# Antibody substitutions at a charged surface of a bacterial glutaredoxin

The site on this bacterial glutaredoxin mixes arginines and acidic residues with exposed backbone and small hydrophobic patches. An antibody Fv must displace water from this surface while satisfying the polar groups it buries.

Target sequence: MNHIEIYSTNQCPWCNRAKSLLQAKGLDYEEIDVSSDQARLVEMVERSGRRTVPQIFIDDIAIGGFNELSKLDLSEIKAKKSANDTHY

Starting Fv: VH: QVQLQQSGPEDVKPGASVKISCKASGYSFTKRNYAWNWVKQSPGKGLEWLAHIRTAGITEYNPSLKSRATLTVDKSSSTVYLELRSLTSEDSSVYYCARREVTRGNSRMSYWGQGTTVTVSS VL: DIVMTQTPSSLPVSLGDQASISCRSSQSEYAPVLSMLLEWYLQKPGQSPKLLIYKVSNRYSGVPDRFSGSGSGTDFTLKISRVEAEDLGIYYCFQSFDLPFTFGAGTKLELK

Folding the sequences together gives this model.
Amino acid sequence: MNHIEIYSTNQCPWCNRAKSLLQAKGLDYEEIDVSSDQARLVEMVERSGRRTVPQIFIDDIAIGGFNELSKLDLSEIKAKKSANDTHY
Amino acid sequence: QVQLQQSGPEDVKPGASVKISCKASGYSFTKRNYAWNWVKQSPGKGLEWLAHIRTAGITEYNPSLKSRATLTVDKSSSTVYLELRSLTSEDSSVYYCARREVTRGNSRMSYWGQGTTVTVSS
Amino acid sequence: DIVMTQTPSSLPVSLGDQASISCRSSQSEYAPVLSMLLEWYLQKPGQSPKLLIYKVSNRYSGVPDRFSGSGSGTDFTLKISRVEAEDLGIYYCFQSFDLPFTFGAGTKLELK
């Protein structure tokens, strides 16, 4: 089972599009809200090298934001029913 | 242990392009959240971060490169490439590759190549 | 761009001296987060840079305990408790929070 994480903020249209894309493909994900959590923001920058949302990770690999996610072939990804943490 | 082996010295003329390689040995590219960085050092000067490419192919470039650079990865040979185009004498430098190790709460450039000298002269 | 200002640019020492190298960030807005992504590197003569310290104060594997990093906000310090000949070279601080990532200009540790 793959583990998908998305860093997001409140009122983020591109975050909503990324989440909708994942939902349309039946892929569960963990959402990490960085709106007022500096520690999570630092975590996102550390893992992705970017300060902007969204940032998507599949099995700890930084995928990028919506544009990168939208071009990725997700047909082999299996993340149904919100997988718990990184027990991979 | 990880070793980063870079391609040899380049002597080129202004306006030319160069493609520098950085080969990683002893591991698989595809399963860790790495960033392969390129760092420039002009003679007698300090270090300048140029760009990186991540495991999934995501790139970031220093704006100082003005779209003259392209990073690519050949996963079958575990090799990262830096192509620099439209070279001037100000590009004469040593170019290092460095791999950033990334785990939660722990990110650092722990492995460096030996450097590749590029000399641009007319 | 975040400018990382190192002082001094040259630091003459005798072997056995304590040495202290300063790195200051131009960006106070990000001060709390910079303390999470601040690194120190040593470039010995004729060699590639080598990682010494990451996350302000964490010594990388194999780095002697005479090296210590500290700091908060915009001000960071690398200290060497007793300089040895193998410590000579150029020290760089580096921030990896805001693109483009930036090094300080370097501090040359050299014999008097």

Numbering is sequential along each chain, and antibody residues are labelled heavy or light. All structures and binding outcomes are computed predictions, not measurements.

## 1. Heavy positions 54 and 103

Lysines in place of heavy Arg54 and heavy Thr103 are predicted to impair binding greatly. In CDR-H2, Arg54 hydrogen-bonds to the backbone of target Arg47 and Ser48 and packs against Ser48, whereas lysine keeps only the Ser48 bond. Lys103, in CDR-H3, grazes target Glu46 where threonine has no steady contact. Nearby packing on target Ile63 and Gly64 also disappears. Neither substitution can be blamed alone, and the starting design stays.

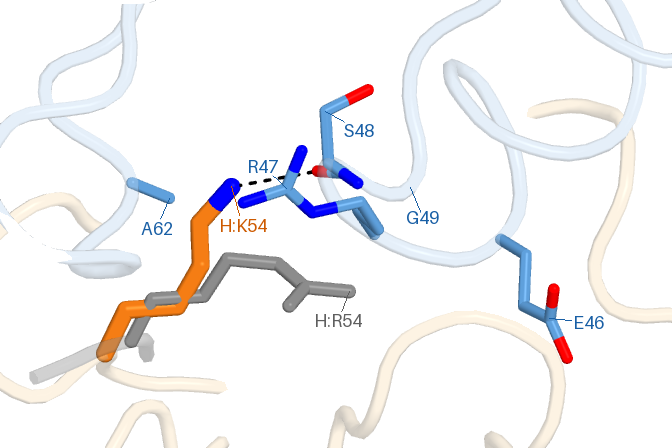
Lysine (orange) in place of heavy Arg54 (gray), with target residues including Arg47 and Ser48 in blue. These views use one predicted model apiece and draw its polar contacts as dashes; only those that persist from model to model count as bonds in the text.

## 2. Heavy positions 56 and 107

With proline in place of heavy Ala56 and tyrosine in place of heavy Ser107, predicted affinity falls sharply. The original small residues rest against target Ile63 and Glu46, respectively. Proline could distort CDR-H2 and tyrosine could crowd CDR-H3, but the candidate cannot be placed reliably on the target, so the cause is unresolved. Both are discarded.

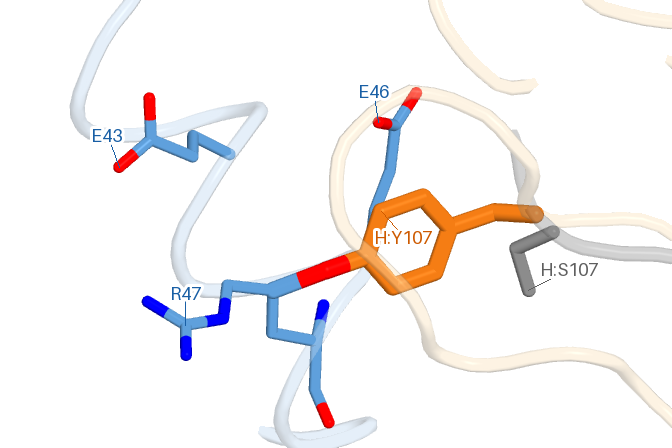
Tyrosine in place of heavy Ser107, with target Glu43, Glu46 and Arg47.

## 3. Heavy position 102

Leucine in place of heavy Val102 gives stronger predicted binding than the best design so far. Both residues pack against target Arg47, and the longer leucine may suit the arginine's aliphatic stretch better. Heavy Arg104, Ser107 and Ile58 gain contacts with target Glu43, the Glu46 backbone and Glu68, respectively, while heavy Arg54 loses its Arg47 bond and Ser48 packing. Leucine is carried forward.

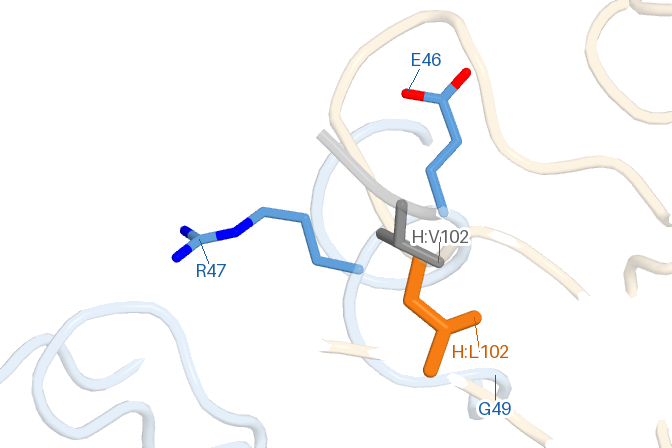
Leucine in place of heavy Val102, with target Glu46, Arg47 and Gly49.

## 4. Heavy position 60

With aspartate in place of heavy Glu60, the modelled hold on the target is stronger. The salt bridge to target Arg50 persists, and the shorter acid may let CDR-H2 settle more favorably. Heavy His52 now packs on target Gly49, although heavy Ala56 and light Leu99 lose contacts and heavy Arg54 comes near the like-charged Arg50. Aspartate is carried forward.

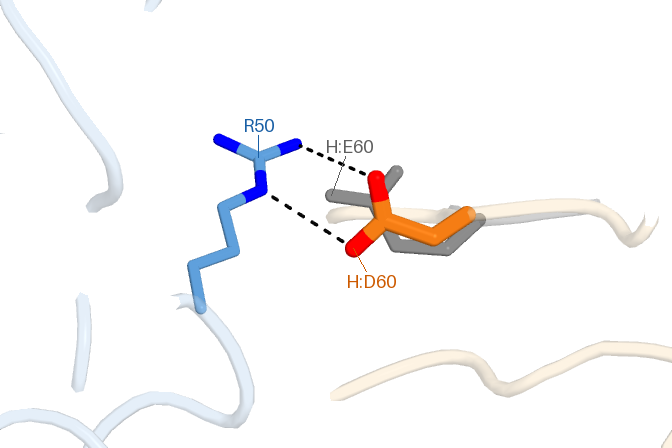
Aspartate in place of heavy Glu60, with target Arg50.

## 5. Light position 101

Tyrosine in place of light Phe101 brings neither gain nor loss in predicted binding. This CDR-L3 residue trades packing on target Gly49 for a hydrogen bond to its backbone, plausibly an even exchange. Phenylalanine stays.

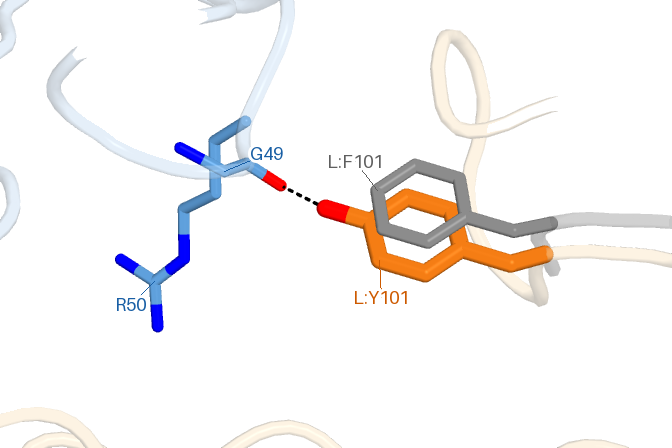
Tyrosine in place of light Phe101, with target Gly49 and Arg50.

## 6. Heavy position 102

Valine in place of heavy Leu102 underperforms the best design so far in predicted binding. Valine still touches target Arg47, and heavy Arg54 recovers its earlier contacts, but heavy His52 leaves target Gly49. Leucine is thus favored with either acid at heavy position 60, and it is retained.

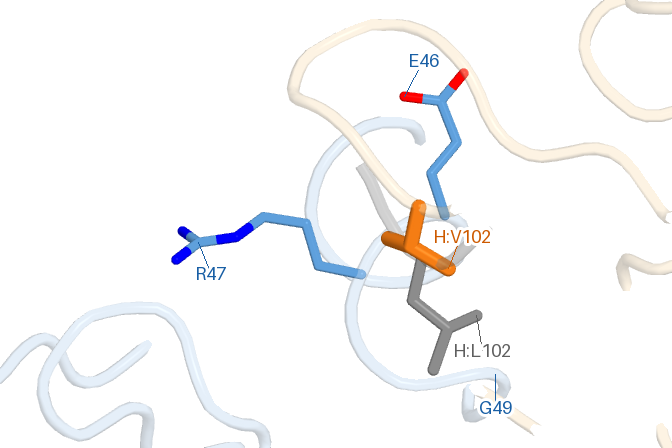
Valine in place of heavy Leu102, with target Glu46, Arg47 and Gly49.

## 7. Heavy position 33

Tryptophan in place of heavy Asn33 is expected to impair binding severely. The CDR-H1 asparagine hydrogen-bonds to the backbone of target Arg47, Asp60 and Ala62 and packs on Ile61. Tryptophan finds no stable contact, and heavy Thr55 also leaves Ile61. A bulky ring probably cannot replace a compact amide that both donates and accepts hydrogen bonds, despite new contacts from neighboring heavy Arg32. Asparagine stays.

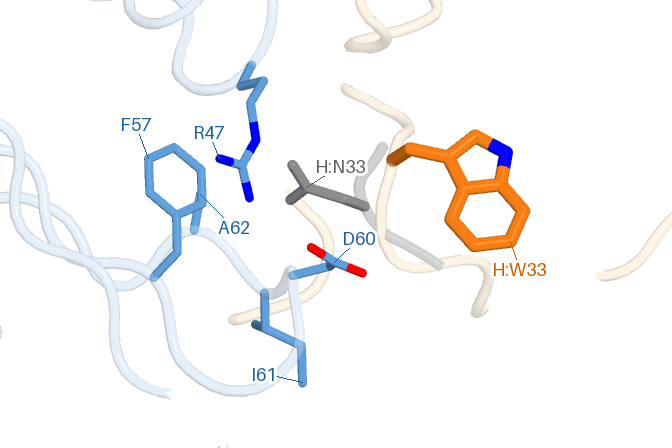
Tryptophan in place of heavy Asn33, with target Arg47, Asp60, Ile61 and Ala62.

## 8. Light position 33

Threonine in place of light Val33 leaves predicted affinity flat. Valine, in CDR-L1, packs against target Gln38, Leu41 and Val42. The more polar threonine keeps only Val42, while light Leu37 gains contact with target Glu46. This patch may contribute little, and valine stays.

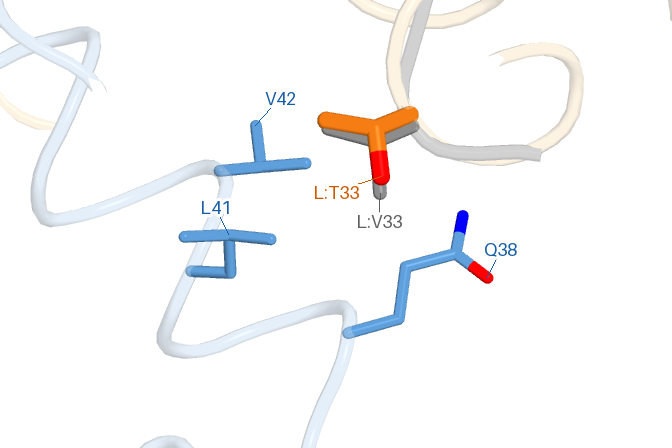
Threonine in place of light Val33, with target Gln38, Leu41 and Val42.

## 9. Light position 30

Lysine in place of light Tyr30 is predicted to be equivalent to the best design so far. The CDR-L1 tyrosine hydrogen-bonds to and packs against target Arg51, whereas lysine puts a like charge beside it. The contacts do not explain the lack of a penalty, although solvent could screen the repulsion. Tyrosine stays.

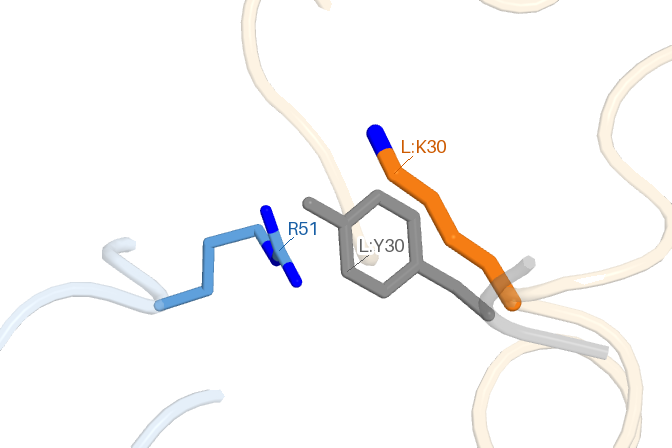
Lysine in place of light Tyr30, with target Arg51.

## 10. Light position 33

With isoleucine in place of light Val33, the modelled hold on the target is essentially unchanged. Isoleucine keeps target Leu41 and Val42 but loses Gln38. Like the threonine result, this suggests a permissive position, and the substitution is not adopted.

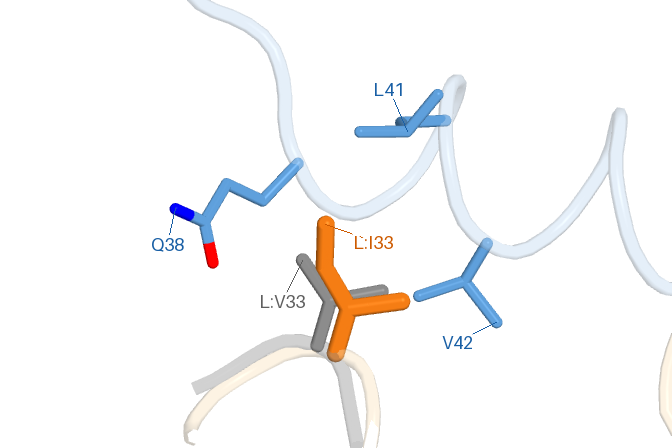
Isoleucine in place of light Val33, with target Gln38, Leu41 and Val42.

## 11. Light position 30

Tryptophan in place of light Tyr30 makes no appreciable difference to predicted binding. The larger ring leaves target Arg51 and lies against Leu41, suggesting that tyrosine's hydrogen bond is dispensable. With nothing gained, tyrosine stays.

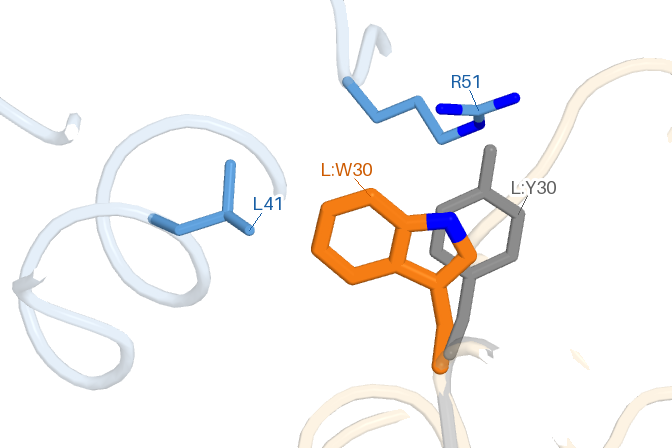
Tryptophan in place of light Tyr30, with target Leu41 and Arg51.

## 12. Heavy position 58

Glutamate in place of heavy Ile58 falls short of the best design so far in predicted binding. Isoleucine packs against target Ile63 and Glu68. Glutamate forms a salt bridge with target Arg50, but it gives up Ile63 and brings its charge near Glu68. Lost hydrophobic contact and repulsion probably outweigh the new ion pair, and the candidate is dropped.

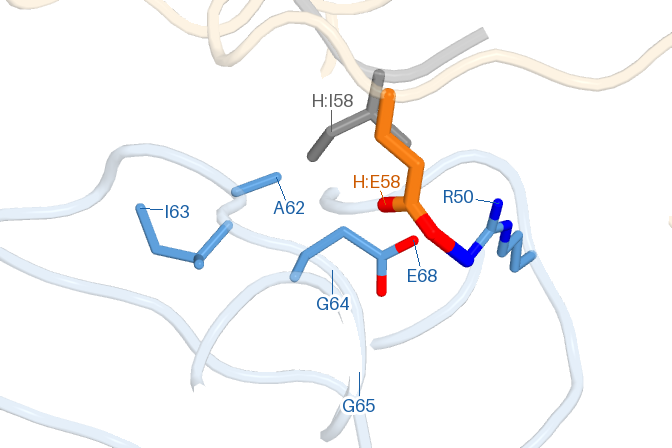
Glutamate in place of heavy Ile58, with target Arg50, Ile63 and Glu68.

## 13. Light position 30

Leucine in place of light Tyr30 does not noticeably move predicted binding. It keeps the packing on target Arg51 without the hydrogen bond. Since charged, aromatic and aliphatic residues fare alike here, the position appears to matter little. Tyrosine stays.

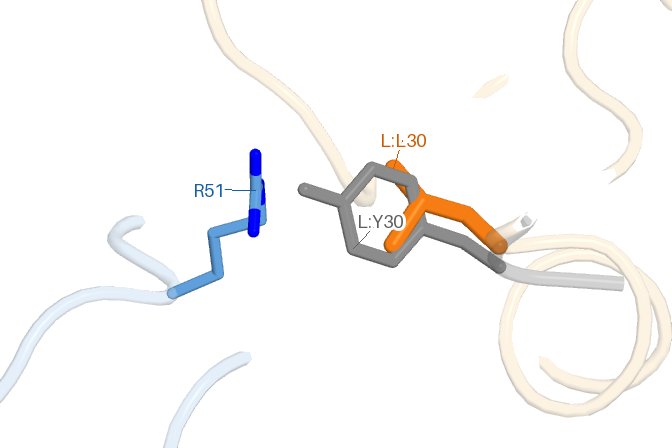
Leucine in place of light Tyr30, with target Arg51.

## 14. Light position 97

With isoleucine in place of light Phe97, predicted affinity stays level. The CDR-L3 phenylalanine packs against target Val45 and Arg51, which isoleucine only brushes, and the contact between heavy His52 and target Gly49 is among others lost. Light Leu34 may compensate by settling onto target Leu41, Val42 and Val45. Phenylalanine stays.

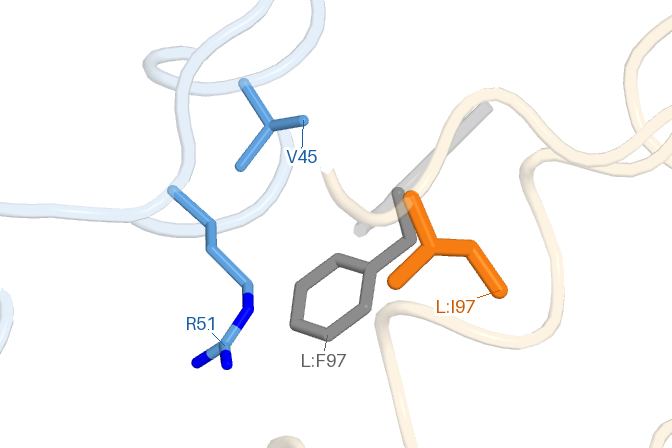
Isoleucine in place of light Phe97, with target Val45 and Arg51.

## 15. Heavy positions 54 and 58

Leucine in place of heavy Arg54 and valine in place of heavy Ile58 give stronger predicted binding than the best design so far. Leucine trades a backbone hydrogen bond for packing on target Ser48 and removes a positive charge beside target Arg50. Valine keeps target Ile63 and contacts Gly64 instead of Glu68. Reduced repulsion and a closer fit could both contribute, but neither substitution is tested alone. Both are carried forward.

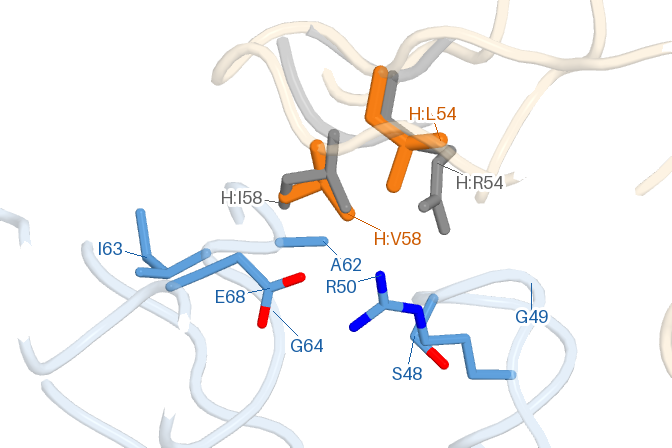
Leucine in place of heavy Arg54 and valine in place of heavy Ile58, with target Ser48, Arg50, Ile63 and Gly64.

## 16. Light position 101

With lysine in place of light Phe101, the modelled hold on the target is about the same. Like tyrosine, lysine exchanges packing on target Gly49 for a hydrogen bond to its backbone, so an aromatic ring seems unnecessary. Phenylalanine stays.

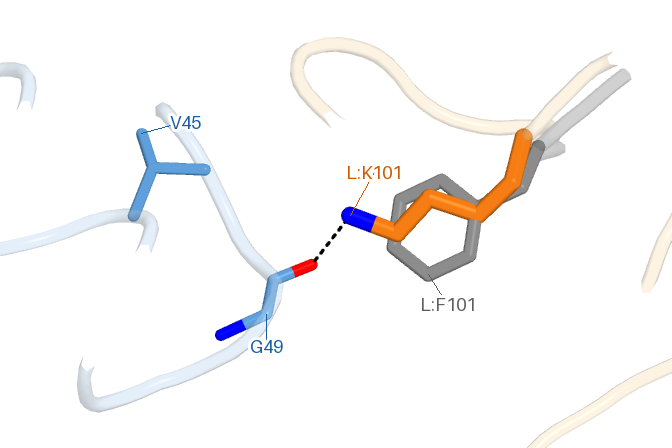
Lysine in place of light Phe101, with target Val45 and Gly49.

## The final design

The best design overall is candidate 15, carrying heavy Leu54, Val58, Asp60 and Leu102. Its interface is modelled with confidence, and it is predicted to bind far better than the starting Fv.

Final Fv: VH: QVQLQQSGPEDVKPGASVKISCKASGYSFTKRNYAWNWVKQSPGKGLEWLAHILTAGVTDYNPSLKSRATLTVDKSSSTVYLELRSLTSEDSSVYYCARRELTRGNSRMSYWGQGTTVTVSS VL: DIVMTQTPSSLPVSLGDQASISCRSSQSEYAPVLSMLLEWYLQKPGQSPKLLIYKVSNRYSGVPDRFSGSGSGTDFTLKISRVEAEDLGIYYCFQSFDLPFTFGAGTKLELK

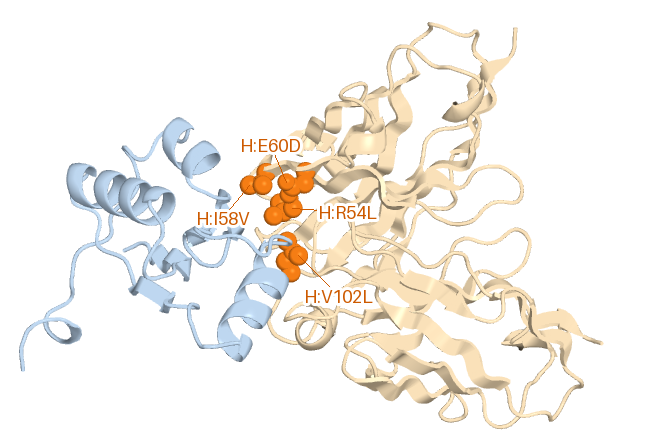
The final complex, with the target pale blue, the binder pale orange and side chains that differ from the start as orange spheres.

## What the target asks of a binder

The predictions favor an interface carried by the heavy chain, around target Arg47 to Arg50 and the Ile61 to Gly64 strand. Heavy position 33 suits asparagine, whose amide bonds to exposed target backbone. Heavy 102 favors leucine over valine against target Arg47, and heavy 60 favors aspartate over glutamate opposite target Arg50. Leucine at heavy 54 and valine at heavy 58 are favored as a pair, covering target Ser48, Ile63 and Gly64.

Light positions 30, 33, 97 and 101 accept every substitution tried without predicted gain. Light Asp98 forms a salt bridge with target Arg51, and heavy Arg104 does so with target Glu5 and Glu43, but their importance is untested.

The predictions disfavor tryptophan at heavy 33, glutamate at heavy 58, paired lysines at heavy 54 and 103, and proline at heavy 56 combined with tyrosine at heavy 107. Overall, they favor modest adjustments of side-chain length and nonpolar packing over added bulk or charge.